Side-chain replacements in a minibinder against a DUF6323 family protein

The binder covers a surface of the DUF6323 family protein from Pseudoflavonifractor phocaeensis that consists of a short exposed strand, the loops beside it and parts of the surrounding helices. Hydrophobic side chains lie near the strand, bordered by charged residues of both signs. All structures and binding effects described here are computational estimates, and only experiment could confirm them.

Target sequence: MTNEWLMAPGWMERAEMKLERCNRMTEPYGLVLTQSQMERLTARRREVLRAAGRVEFGEGVLPRLILAFRDSPYLEQHDYEEQLDGLQELFYRLKNECGEGLTDDELIGAMKRLYDGPAGGSLEFLAGVPADDLRRIGRTGSLKGTEWEEEPLDENW

Starting binder, 86 residues: GKVELEDLEVMLFQRLGDDLPFDFTIQQTPKGEFKPFVTGENGEAGEVTEEVKKAMKKYKKELEKLVKEVVKELKKMMEEEEEENQ

This is the structural model for those sequences.
């Protein structure tokens, strides 16, 4: 480790700015991050990635998670930061298990469908979902063919 | 010697800078190989078209080539440093 001239924080600053912009999209749902919460989540990103054996270039997955999950009935302001931290950590863990078979948005979609459905907001439940089921849900956008298949064909959805 | 994920991060940042066409990660496998994964368009909300997916696959191939070049360079630098210390 020898490169004193390359520790520029540009992508960290862009990540924080992106989280600020996400607040505009989540505020209608009652979900807002303070400056210090954004700083903590951004700082934790590196630790989460390294625990998953990864480094990340760009703004990261957290803005995508925020926007995808903003309408979840299981996200509330009081534990919002904690849930986002857990979702980010879980995302990379599940990504390692699923391999190259899903795009990040497909995996996020699978997580969201499970989170709002059978998981009922439980990150512990999501952590236990088999990779084969995640790949199936992510590719189809549906719980069909899994043990969590939705029962009624609801004309209101 | 062994190339560390942190050394790769530093070299890639120098080569690519801040302005990326897509976000990506590099995973270090248990065997010590480095695999790039393209994560999505910078700043794009949520949805990915088939055209974007194709562009992401092309970028992944470019990253694979770049990662191999950088790993080779790092190994050369480590060999030179080792010789200087003897």
């Amino acid at each position: 480790m020898t490169n004193e001239w390359l520790m520029a924080p540009g992508w960290m600053e862009r990540a924080e700015m992106k989280l600020e912009r996400c607040n505009r999209m989540t505020e209608p749902y009652g979900l807002v991050l303070t400056q210090s919460q954004m700083e903590r989540l951004t700082a934790r990103r590196r630790e989460v990635l390294r625990a998953a054996g990864r480094v990340e270039f760009g703004e990261g997955v957290l803005p995508r998670l925020i926007l995808a999950f903003r309408d979840s009935p299981y996200l509330e302001q009081h534990d919002y930061e904690e849930q986002l931290d857990g979702l980010q950590e879980l995302f990379y863990r599940l990504k390692n298990e699923c391999g190259e078979g899903l795009t990040d948005d497909e995996l996020i979609g699978a997580m969201k469908r499970l989170y709002d459905g059978p998981a009922g907001g439980s990150l512990e439940f999501l952590a236990g979902v088999p990779a084969d089921d995640l790949r199936r849900i992510g590719r189809t956008g549906s719980l069909k063919g899994t043990e969590w298949e939705e029962e009624p064909l609801d004309e209101n959805w | 010697g062994k190339v560390e994920l942190e050394d790769l991060e530093v070299m890639l940042f120098q080569r690519l800078g801040d302005d990326l066409p897509f976000d990506f990660t590099i995973q270090q496998t248990p065997k010590g190989e480095f695999k790039p994964f393209v994560t999505g368009e910078n700043g794009e909300a949520g949805e990915v078209t088939e055209e974007v997916k194709k562009a992401m696959k092309k970028y992944k191939k470019e990253l694979e080539k770049l990662v191999k070049e950088v790993v080779k360079e790092l190994k050369k630098m480590m060999e030179e440093e080792e010789e200087e210390n003897q």

The binder's first strand pairs with the target's through backbone hydrogen bonds, while its first helix rests against target Val55 and Phe57. Its second strand and second helix reach an acidic region around target Glu100. Each trial makes a replacement in the binder and is compared with the parent, the best design up to that point.

The first trial, E9T, gives lower predicted affinity. In the parent, Glu9 of the first helix forms a salt bridge with target Arg46 and lies against target Val55 and Phe57. Threonine is shorter and uncharged, so it probably cannot serve both roles, although the variant's placement is too uncertain to show this.

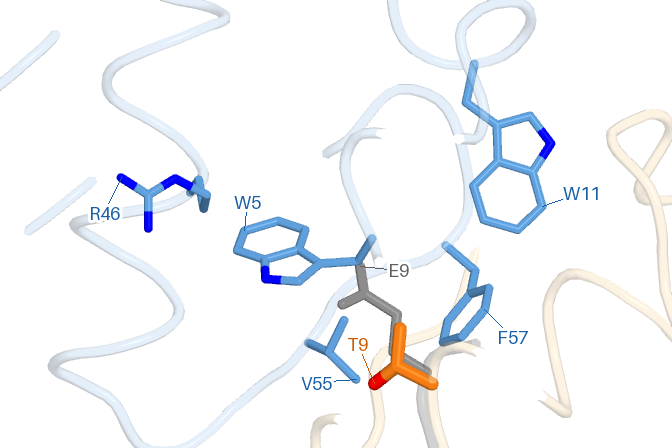
The E9T site with target Arg46, Val55 and Phe57, showing the old side chain in gray, the new one in orange and target residues in blue. Dashes in these pictures mark polar contacts in a single prediction; the description keeps to bonds found in a majority of the models.

With K53T, predicted affinity is lower. Lys53, in the binder's second helix, pairs with target Glu106. The variant has no reliable modelled position, but threonine cannot make that salt bridge, which may explain the decline.

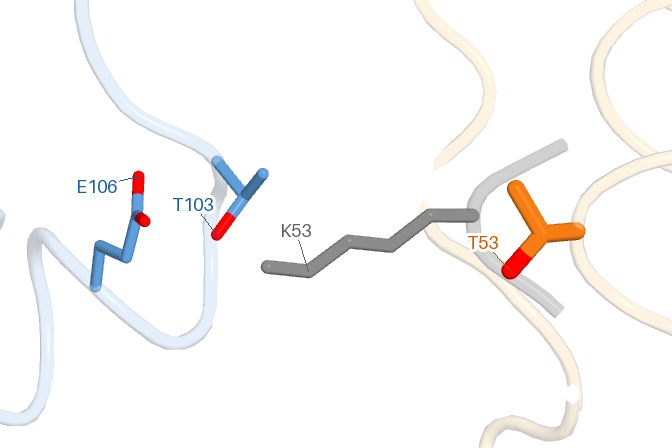
The K53T replacement beside target Thr103 and Glu106.

L5V lowers predicted affinity. Leu5, early in the first helix, nestles against target Arg54 and Val55. Valine remains hydrophobic but has less reach and is less suited to a helix. Either could matter, as the model cannot place this variant with assurance.

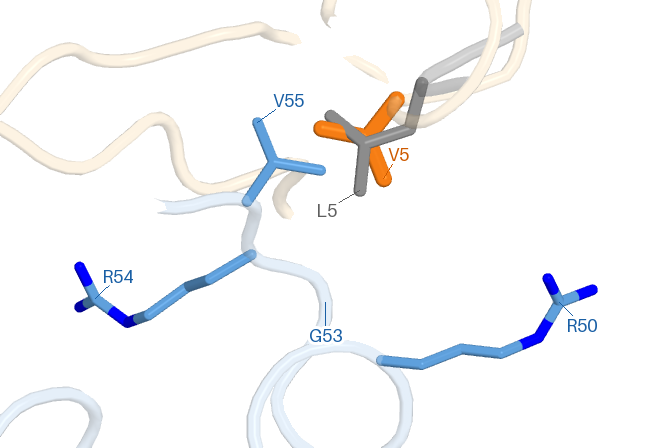
The L5V site with target Arg50, Gly53, Arg54 and Val55.

Predicted affinity is lower for K60R. Lys60 of the second helix makes a salt bridge with target Glu100, and arginine keeps the positive charge. Its broader tip may fit less well, but the binding arrangement is uncertain and the contacts offer no firm explanation.

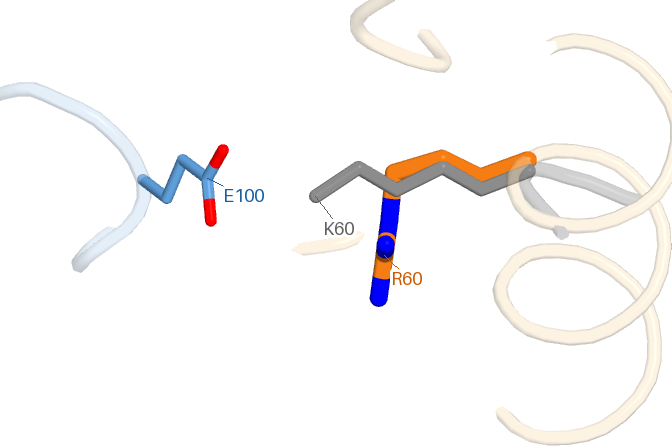
K60R near target Glu100, with the variant laid onto the parent's pose.

The F24W trial yields much lower predicted affinity. Phe24, in the binder's first strand, hydrogen-bonds backbone to backbone with target Phe57 and also presses against that residue. No dependable complex emerges with tryptophan, whose larger ring system may disturb the strand pairing.

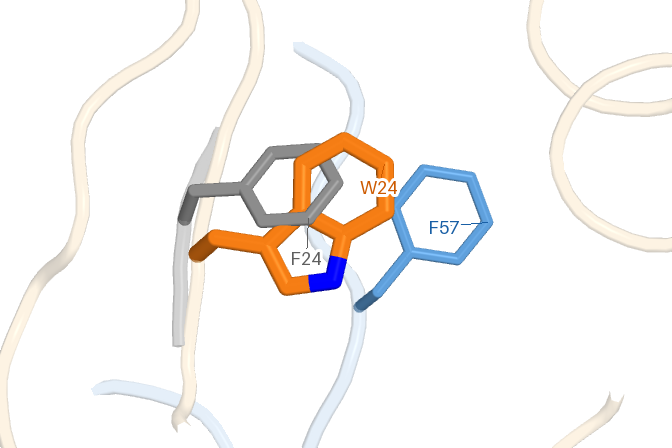
The F24W replacement next to target Phe57.

For L12N, predicted affinity is much lower. Leu12 meets target Phe57 from the first helix. Asparagine brings a polar amide to this nonpolar contact, which plausibly explains why the model no longer settles on a binding position.

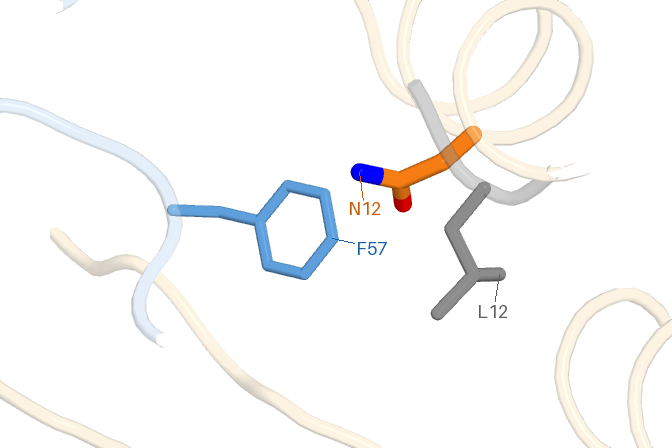
L12N and target Phe57, with the variant superimposed on the parent's pose.

E9L leaves predicted affinity much lower, with the complex poorly defined. Leucine might suit the target's Val55 and Phe57, but it cannot replace the bridge from Glu9 to target Arg46. Since threonine also lacks the charge, the two results suggest that the acidic group matters here.

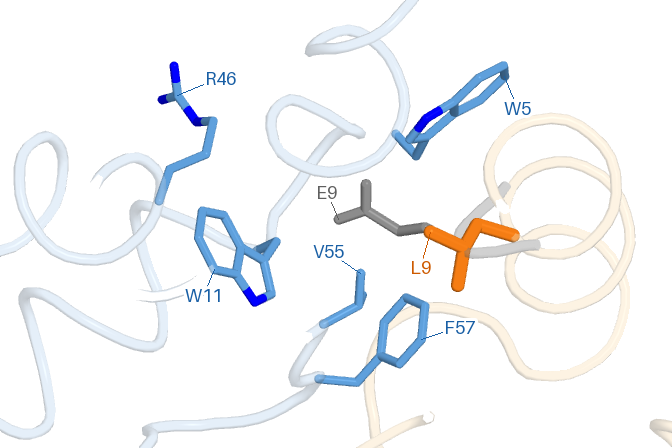
The E9L site among target Trp11, Arg46, Val55 and Phe57.

After D7G, predicted affinity is much lower. Asp7 only grazes target Met1, so its contacts do not account for the effect, and the variant's placement is unresolved. Glycine's flexibility may weaken the first helix, which carries several interface residues.

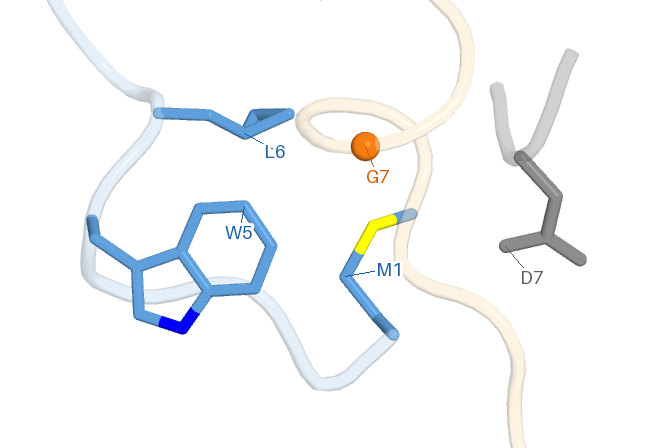
D7G near target Met1, Trp5 and Leu6, with the variant overlaid on the parent's pose.

The replacement T39V gives much lower predicted affinity. Thr39, in the second strand, sits against target Asp104. Valine has nearly the same shape but substitutes a methyl for the hydroxyl. Although no trustworthy arrangement is obtained, the likely inference is that the neighbouring carboxylate needs a polar partner.

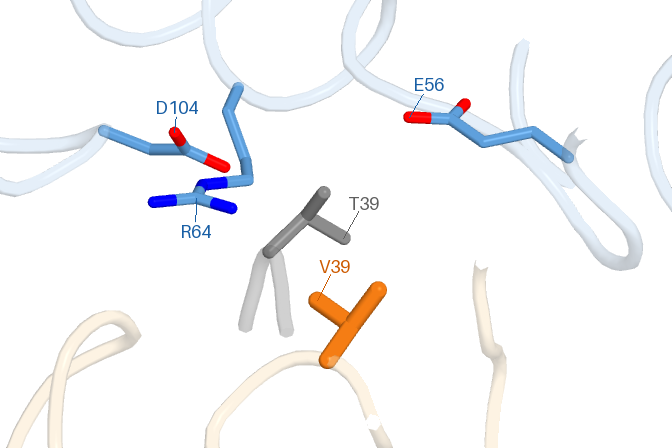
The T39V site with target Glu56, Arg64 and Asp104.

With N42V, predicted affinity is higher, and this variant becomes the parent. Asn42, in a binder loop, hardly reaches target Glu59, whereas valine rests against it. Elsewhere, binder Phe13 gains contact with target Phe57, and binder Asp18 hydrogen-bonds to the backbone of target Gly10. The branched side chain may seat the loop better, though the distant changes could also contribute.

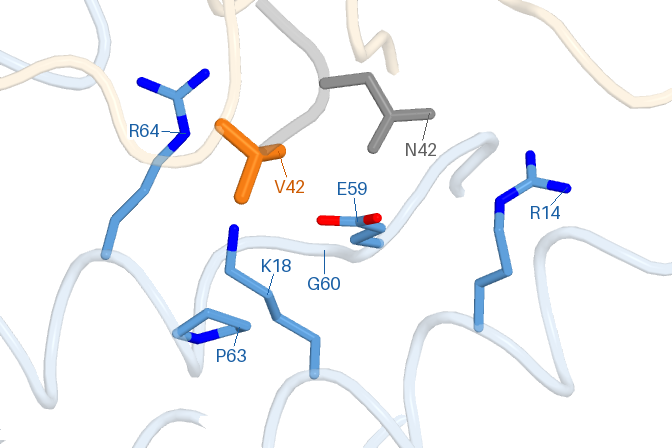
The N42V replacement near target Glu59, Gly60, Pro63 and Arg64.

F24L, made in the new parent, has much lower predicted affinity and no well-determined binding position. Leucine preserves hydrophobic character but removes the ring that lies against target Phe57. Together with the tryptophan result, this suggests a requirement for phenylalanine's particular size and shape.

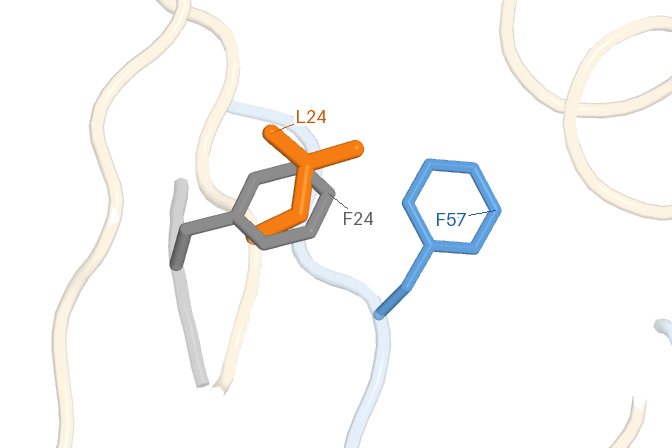
The F24L replacement beside target Phe57.

Predicted affinity is higher with D23S, which is carried forward alongside N42V. Asp23, in the first strand, touches target Gly58 and hydrogen-bonds to the backbone of target Glu59 and Gly60. Serine keeps the bond to Gly60 and exchanges the other for one to the Phe57 backbone. A small neutral hydroxyl may suit this turn better than a carboxylate close to Glu59. Binder Val10 and Thr25 gain contacts with target Asn3 and Val55, respectively, and binder Asp18 forms a salt bridge with target Arg14. The Phe13 and Asp18 contacts gained with N42V disappear.

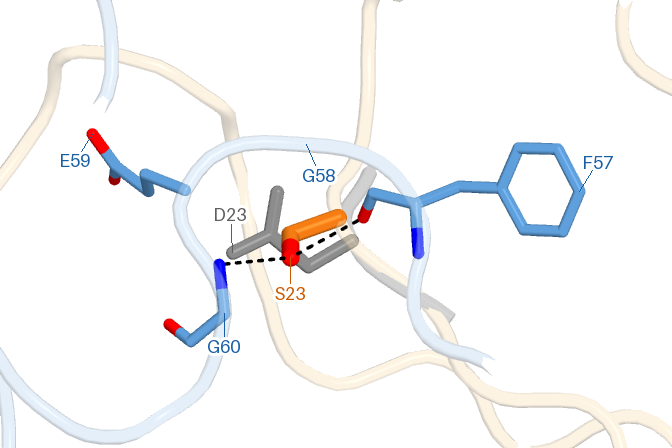
The D23S site along target Phe57, Gly58, Glu59 and Gly60.

V42T gives higher predicted affinity and joins D23S in the next parent. By this stage Val42 only brushes target Glu59, and threonine restores closer contact. Binder Ser23 also comes against target Gly58, while binder Val10 leaves target Asn3. Both valine and threonine branch near the backbone, so that shape may be helpful, with the hydroxyl perhaps better suited to an acidic neighbour.

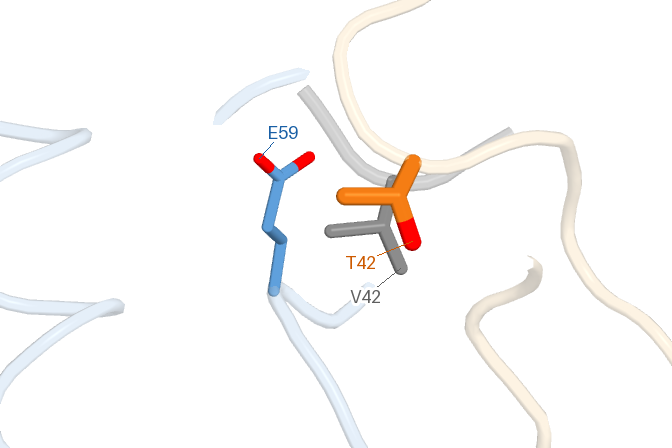
The V42T replacement next to target Glu59.

For D18E, predicted affinity is lower. In the current parent, the loop residue Asp18 lies against target Gly10 and hydrogen-bonds through its backbone to target Arg14. Glutamate forms a salt bridge with Arg14 but loses those interactions. The shorter side chain may let the loop sit closer, an advantage that the new charge pair apparently does not offset.

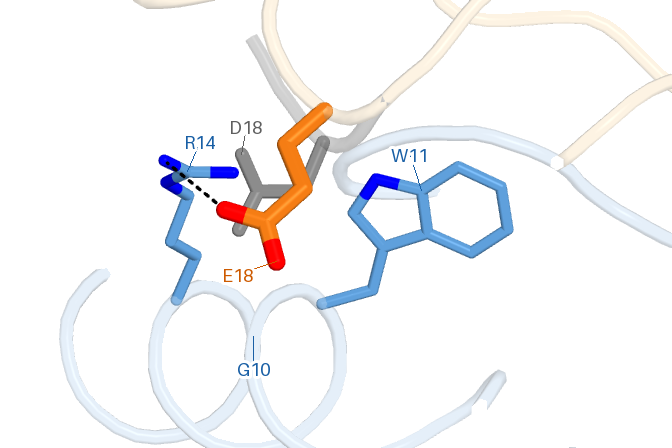
The D18E site with target Gly10, Trp11 and Arg14.

K35Y results in much lower predicted affinity. Lys35, in the second strand, forms a salt bridge with target Glu100, whereas tyrosine finds no stable contact. Binder Phe37 also loses Glu100, and binder Thr25 no longer lies against target Arg54. Binder Glu6 gains a salt bridge with target Arg50, and binder Phe13 meets target Trp5, but these seem not to compensate. Lys35 may therefore help hold the neighbouring strand residues in place.

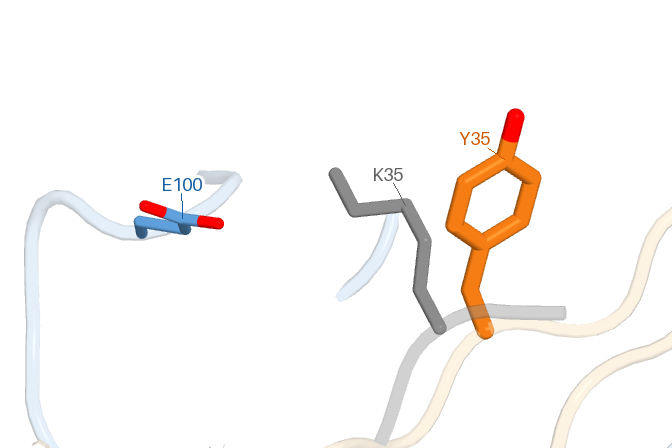
The K35Y replacement near target Glu100.

The best design overall comes from the V42T trial and differs from the start by D23S+N42T. Its predicted affinity is much higher than that of the starting binder, and its interface is modelled with confidence.

Final binder: GKVELEDLEVMLFQRLGDDLPFSFTIQQTPKGEFKPFVTGETGEAGEVTEEVKKAMKKYKKELEKLVKEVVKELKKMMEEEEEENQ

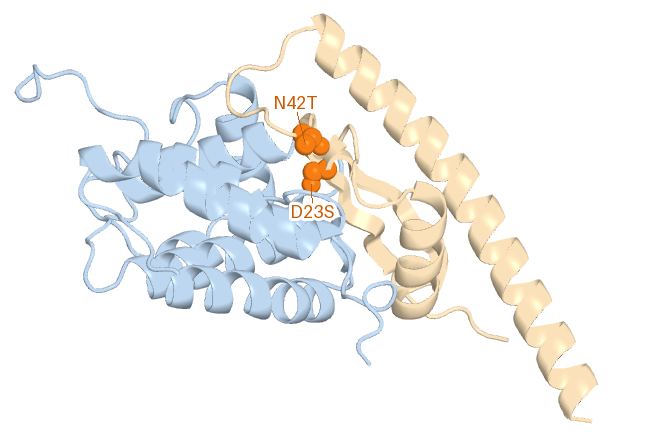
The whole final complex, with the target in pale blue, the binder in pale orange and the D23S+N42T side chains as orange spheres.

For this target, the predictions favor a binder that pairs its backbone with target Gly53, Val55 and Phe57, here through Gln28, Ile26 and Phe24, and covers the adjoining hydrophobic surface. Among the residues tried, that means phenylalanine at binder position 24 and leucine at positions 5 and 12. Around this centre they favor complementary charges: binder Glu9 for target Arg46, and binder Lys35 and Lys60 for target Glu100. Binder Lys53 is also preferred to threonine, although its bridge to target Glu106 is absent from the final model.

Near the target's acidic residues, the predictions favor small hydroxyl-bearing side chains in the binder: Ser23 and Thr42 by the Glu59 loop, and Thr39, which hydrogen-bonds to Asp104 in the final model. They weigh against removing the charge pairs, resizing Phe24, placing a polar residue at position 12 or introducing glycine at position 7 of the first helix. Even replacements that conserve charge, such as arginine at 60 or glutamate at 18, lower predicted affinity, so side-chain length and shape appear to matter as well.